User: The target is the YtxH domain-containing protein from Phocaeicola.

Target sequence: MKRQLFTVLVCMTVFAVASCGEKKGKDKFEERIEKAKESVEDVVDDAKDQIEDKADEVGETLDKAKSKIEKAKKKLDEANRD

Starting binder: SPEVEKFAEEVFEKGANSDDEFVTIVAGVATHILIIAASLLEEAKEVGVPEEVIEDLEEALEDAMELGEIVLN

Co-folded model of the target and the binder:
């Protein structure tokens, strides 16, 4: 992965935030957190593939961050299931 | 979250100025998660989601800050 991929990844982050910032309400937040979960999953999986076995510690921290967003989404889904 | 945004900028700059592929990759993903988690937290508080959702997002932010510290140190 080169500096071009780094720049693209950060630019994608800015666009994702800008695209979702106009919508309000609990239903719209549920869509936004789902999109964020998917984006984080993609970048974490890609980063883990590229770092391979260089630092298992970093891989574990990446997995923790991904898992926390997944749990937040799951808890929001459970709260919305009346 | 000016403090988180400033930290994310530092992590971004580390990745942008590094010739180390590992640093570049980790800084990129850390920056990505930092910005997304901070944005989600701000919106979550605005719309009034359950506190346990906010707690999980705060923990995700803390993990992303740990990633950023790894590349800054």
């Amino acid at each position: 992965m080169k500096r071009q991929l780094f720049t693209v990844l950060v630019c994608m982050t800015v666009f994702a935030v800008a695209s979702c910032g106009e919508k309000k309400g609990k239903d719209k937040f549920e869509e936004r957190i789902e999109k964020a979960k998917e984006s984080v999953e993609d970048v974490v999986d890609d980063a883990k593939d590229q770092i391979e076995d260089k630092a298992d510690e970093v891989g574990e921290t990446l997995d923790k961050a991904k898992s926390k967003i997944e749990k937040a989404k799951k808890k929001l889904d459970e709260a919305n299931r009346d | 979250s000016p403090e988180v945004e400033k930290f994310a900028e530092e992590v971004f700059e580390k990745g942008a100025n590094s010739d180390d592929e590992f640093v570049t990759i980790v800084a990129g993903v850390a920056t990505h998660i930092l910005i997304i988690a901070a944005s989600l937290l701000e919106e979550a508080k605005e719309v009034g989601v359950p506190e346990e959702v906010i707690e999980d997002l705060e923990e995700a932010l803390e993990d992303a800050m740990e990633l950023g510290e790894i590349v800054l140190n």

Expert: All structures and changes in binding described here are computed, and none is measured.

User: What does I36T/E43D/D63N do in the first trial?

Expert: Computed binding stays about level, so the start remains the running best. On the binder's second helix, T36 trades target V40 for A36, and the shorter D43 keeps the salt bridge to target R32. On its third helix, N63 gives up the bridge to target K68 and a hydrogen bond to the A65 backbone.

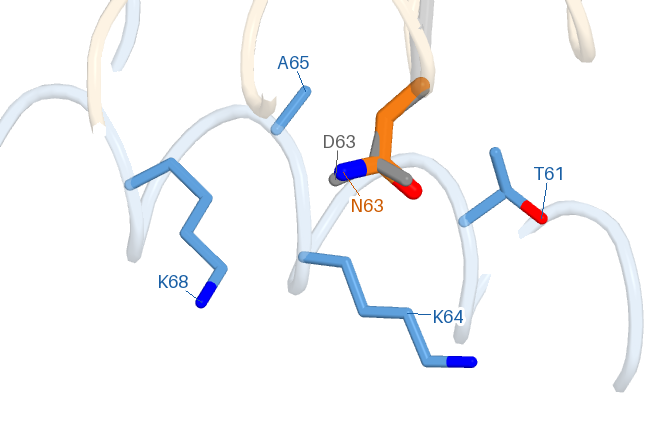
D63N near target T61, K64, A65 and K68, with the old side chain gray, the new one orange and the target blue. The close-ups each come from a single predicted structure, whose polar contacts are dashed; some don't hold up in repeat predictions, and the text doesn't count them.

User: And E21R/E43W/A60W?

Expert: Computed binding goes down. R21 gains a hydrogen bond to target Q50 and both tryptophans touch more target, but W43 cannot form a salt bridge with R32. Binder V29 and I33 also lose hydrophobic contacts, perhaps because the bulky rings shift the fit.

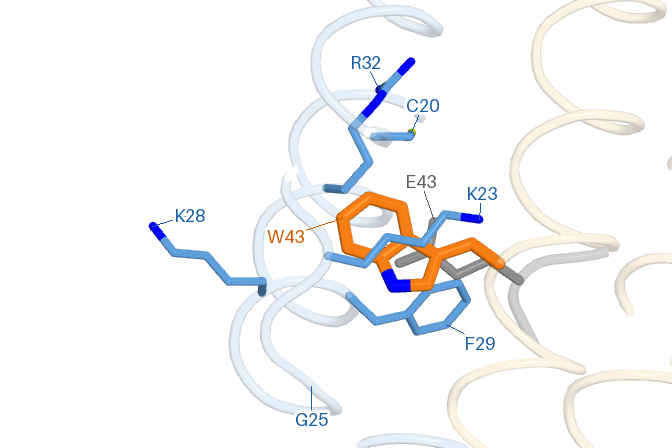
E43W beside target C20, K23, K28, F29 and R32.

User: How does A16V/S39Q/E66P fare?

Expert: It lowers computed binding. Binder position 16 loses its backbone hydrogen bond to target R3, position 39 its hydrogen bond to R32, and position 66 its contact with T61. Proline may also distort the third helix.

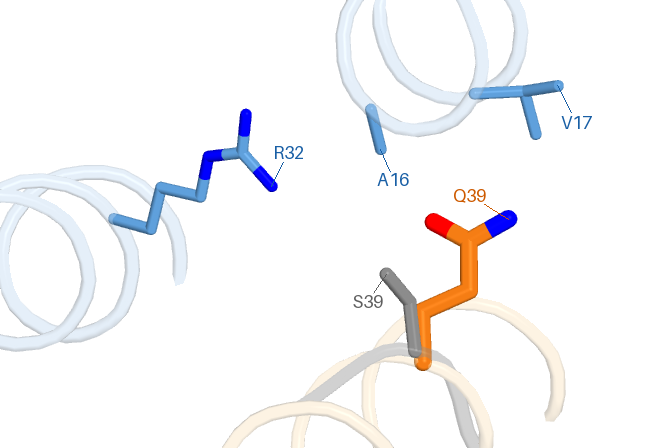
S39Q near target A16, V17 and R32.

User: What about E46M/D63N/E66R?

Expert: Computed binding goes up, making this the running best. Binder E66 sat near the like-charged target E57, and R66 forms a salt bridge there instead. Turning repulsion into attraction is the likeliest cause, though it is not tested alone. N63 trades its bridge to target K68 for contact with T61, while M46 has no stable partner.

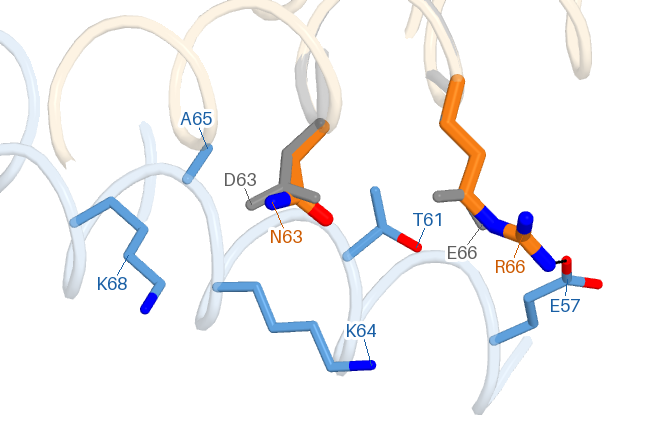
D63N and E66R with target E57, T61, K64, A65 and K68.

User: Next is I25V/V29L/R66F.

Expert: Computed binding falls sharply. F66 still lies against target E57 but has no charge to pair with it. On the second helix, L29 loses target V44, and V25 exchanges Q50 for L5 and I51. The lost bridge and the altered packing could both matter.

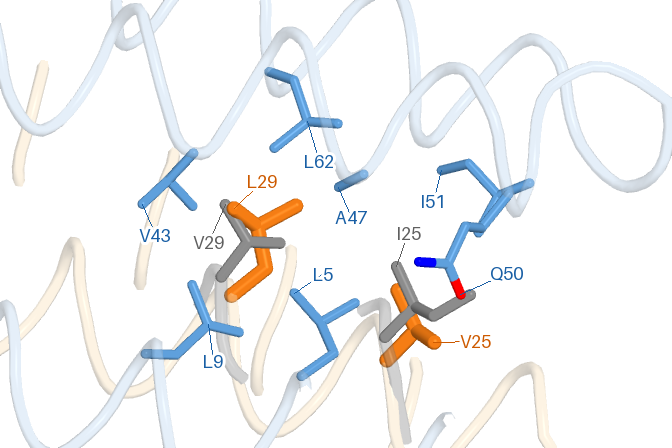
V29L and I25V among target L5, V43, A47, Q50, I51 and L62.

User: What happens with V49A/E59R/I70E?

Expert: Computed binding goes far down, and the binder cannot be placed reliably. In the running best, loop residue V49 touches target F29 and L76, E59 pairs with K68, and I70 rests on E57 and V58. The substitutions plausibly thin that packing and bring like charges together at both other sites.

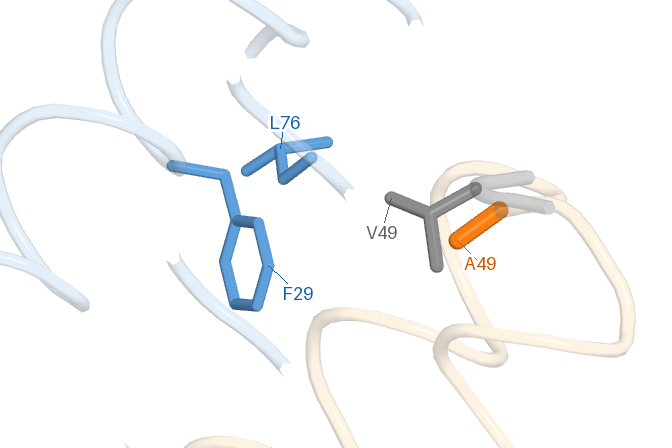
V49A near target F29 and L76, with the variant overlaid on the earlier design's pose.

User: And L40I/A44S/E52M?

Expert: Computed binding drops, and the contacts do little to explain it. I40 keeps the leucine's partners and adds target R32, S44 still meets F29, and M52 settles against K75. Possibly a polar serine suits the aromatic ring less than alanine does.

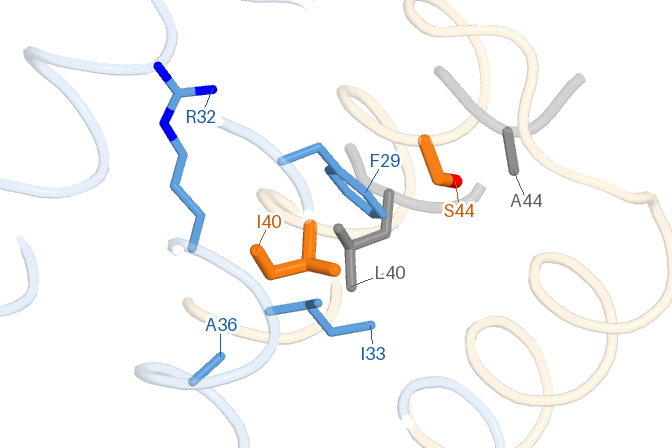
L40I and A44S against target F29, R32, I33 and A36.

User: How about L40I/D56E/L57F?

Expert: There is a large fall in computed binding. The longer E56 moves its salt bridge from target K75 to K68. F57 reaches beyond target A72 to I33 and I69, while I40 loses I33 and A36. Since I40 kept those contacts in the previous trial, the new ring may be crowding it out.

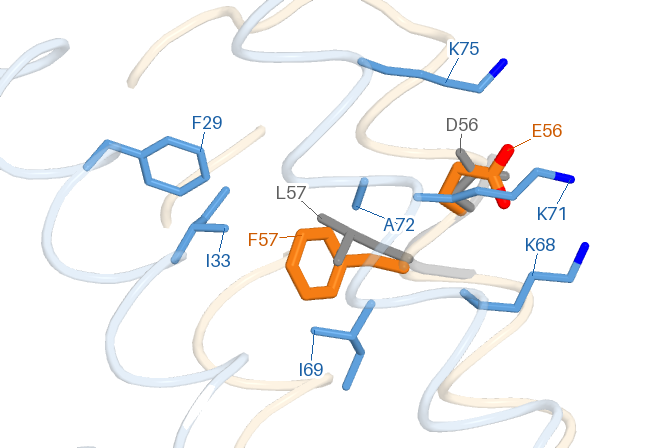
D56E and L57F with target I33, K68, I69, A72 and K75.

User: What does E52M/A60R give?

Expert: Computed binding plunges, leaving no dependable model of the complex. Binder E52 only grazed target K75, whereas A60 sat against I69. Arginine would put a charge by that hydrophobic residue and near K68, making it the likelier cause.

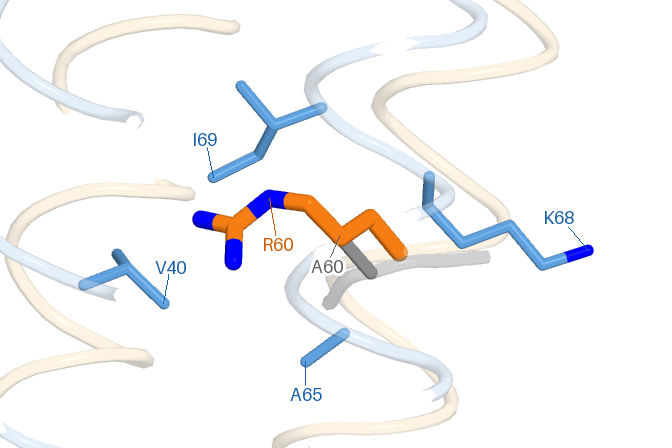
A60R near target V40, A65, K68 and I69.

User: And E43M/E59Q?

Expert: Computed binding goes down steeply, again without a trustworthy placement. Binder E43 paired with target R32, and E59 with K68. Both replacements are neutral, which suggests that at least one of these charge pairs matters.

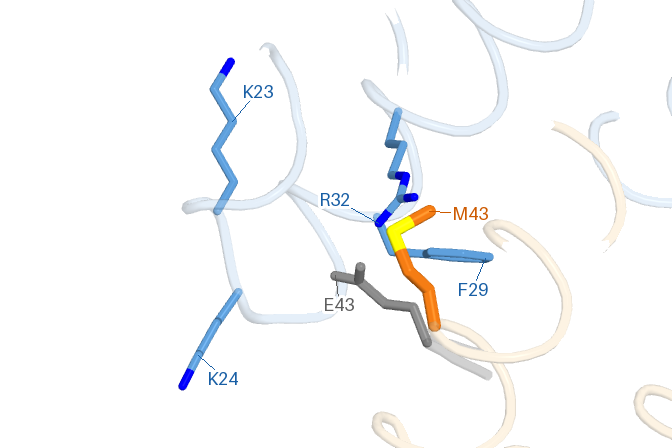
E43M near target F29 and R32, with the variant overlaid on the earlier design's pose.

User: What comes of K6R/F22M/A60M?

Expert: Computed binding rises, and this becomes the running best. M60 keeps target I69 and adds A65, so a flexible hydrophobic chain may fill space that alanine left open. M22 holds target I51 and A55 while swapping V58 for K54. R6, on the first helix, makes no lasting contact. No substitution can be credited alone.

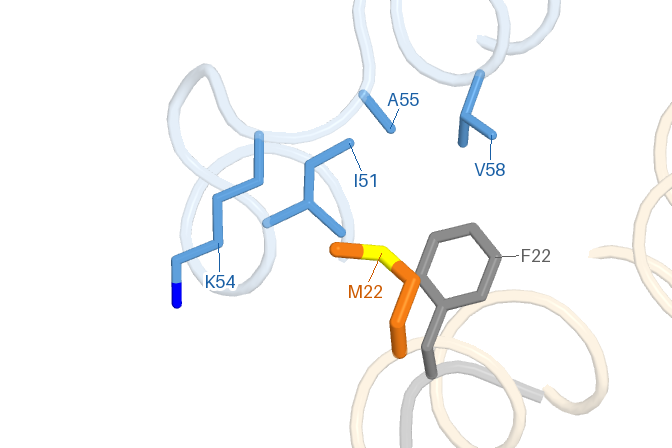
F22M beside target I51, K54, A55 and V58.

User: How does E52Q/V53A/M60F do?

Expert: It takes computed binding far down. Q52 touches target K75, but A53 hardly reaches A72, K75 and L76, which valine covered. F60 adds target V40, while binder V29 loses target V44 and N63 loses T61. A gap at 53 and a rigid ring at 60 could each spoil the fit.

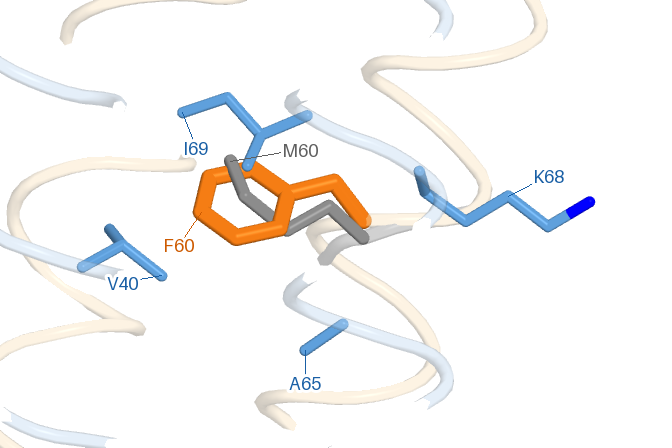
M60F among target V40, A65, K68 and I69.

User: And H32A/M60I?

Expert: Computed binding declines. On the second helix, A32 cannot make the histidine's hydrogen bonds to target T13 and S39, and it loses V43 too. The branched I60 keeps target I69 but exchanges A65 for K68.

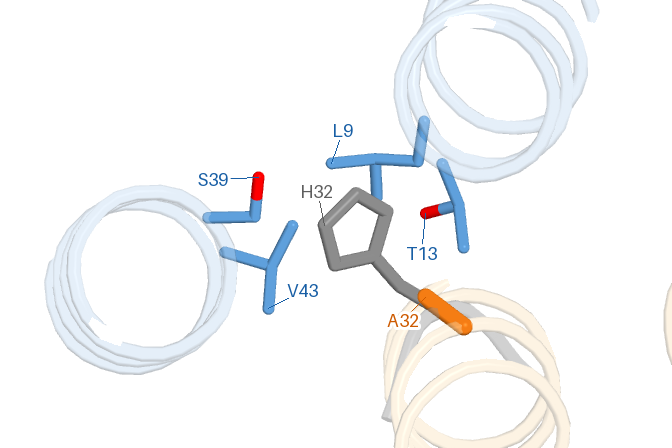
H32A near target L9, T13, S39 and V43.

User: What about A16R/S39T?

Expert: Computed binding goes up, giving a new running best. Binder S39 touched target V17 and hydrogen-bonded to R32, whereas T39 lies against F15. Binder F12, H32 and L40 gain target L5, C11 and F15, respectively. Position 16 has no steady partner before or after. The gain may come from closer packing on the target's N-terminal helix.

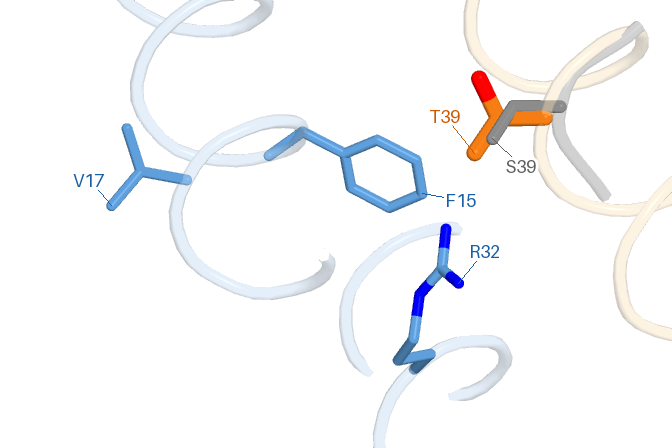
S39T with target F15, V17 and R32.

User: What does E5A/K14R/A64G change?

Expert: Computed binding goes down, although none of these binder positions holds a target contact before or after. Elsewhere, binder F12 and H32 lose target L5 and C11. The effect is presumably indirect, perhaps from glycine loosening the third helix.

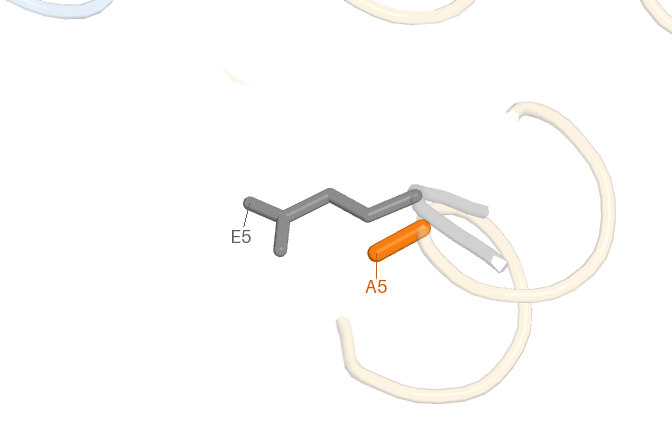
E5A, with no target residue close enough to be drawn.

User: And P2N/M22F/T39M?

Expert: Computed binding barely moves, so the running best stands. F22 keeps target I51 and trades K54 for A55 and V58. M39 leaves target F15 and only brushes A18, while position 2 stays off the interface. The F15 contact may therefore be dispensable, or its loss offset.

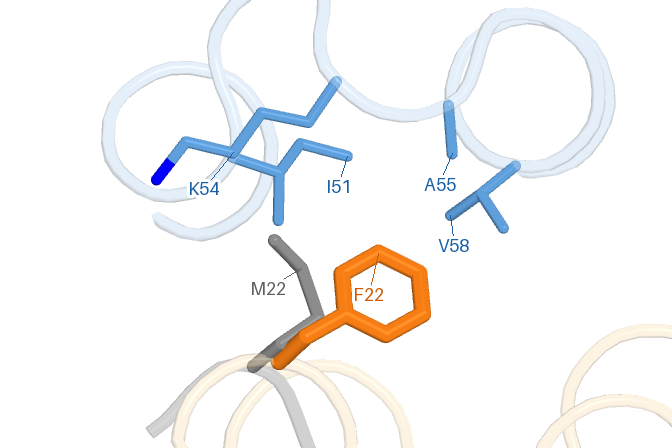
M22F beside target I51, K54, A55 and V58.

User: What happens with I25A/I35V/D56T?

Expert: Computed binding drops a long way. The smaller A25 loses target A47, V35 loses M12, and the neutral T56 gives up the salt bridge to K75. Any of these losses could contribute.

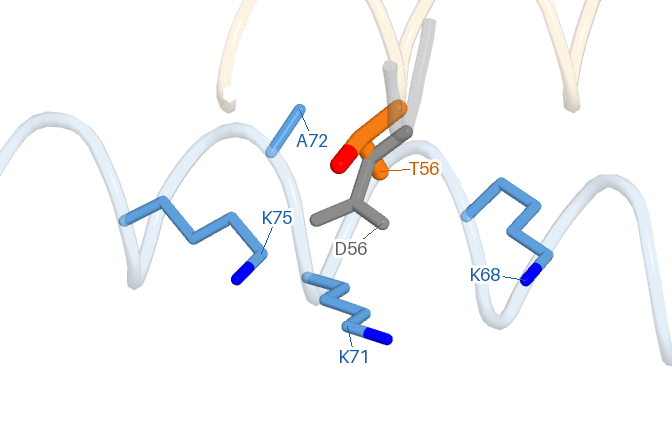
D56T near target K68, K71, A72 and K75.

User: Which design is best overall, and what does this target want?

Expert: The best carries E46M/D63N/E66R, K6R/F22M/A60M and A16R/S39T, and its computed binding is far above the start's, with a confidently modelled interface.

Its sequence: SPEVERFAEEVFEKGRNSDDEMVTIVAGVATHILIIAATLLEEAKMVGVPEEVIEDLEEMLENAMRLGEIVLN

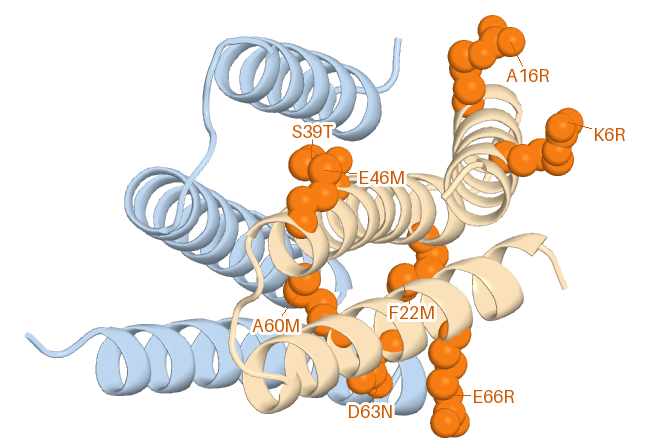
The final complex, with the target pale blue, the binder pale orange and the side chains changed from the start as orange spheres.

The predictions favor a hydrophobic face on the binder's second and third helices, though substitutions always came in groups, so single positions are inferred. That face has I25 and V29 against target A47, I35 on M12, L40 and V49 on F29, and V53 and L57 on A72. Methionine is favored at 60, against target A65 and I69, and H32 supplies a hydrogen bond to target S39. Position 22 appears to accept methionine or phenylalanine.

Around this face, the predictions favor complementary charges: binder E43, D56 and E59 opposite target R32, K75 and K68, and R66 opposite E57. They disfavor removing these charges, shrinking I25 or V53, placing aromatic rings at 57 or 60 or arginine at 60, and putting proline or glycine into the third helix.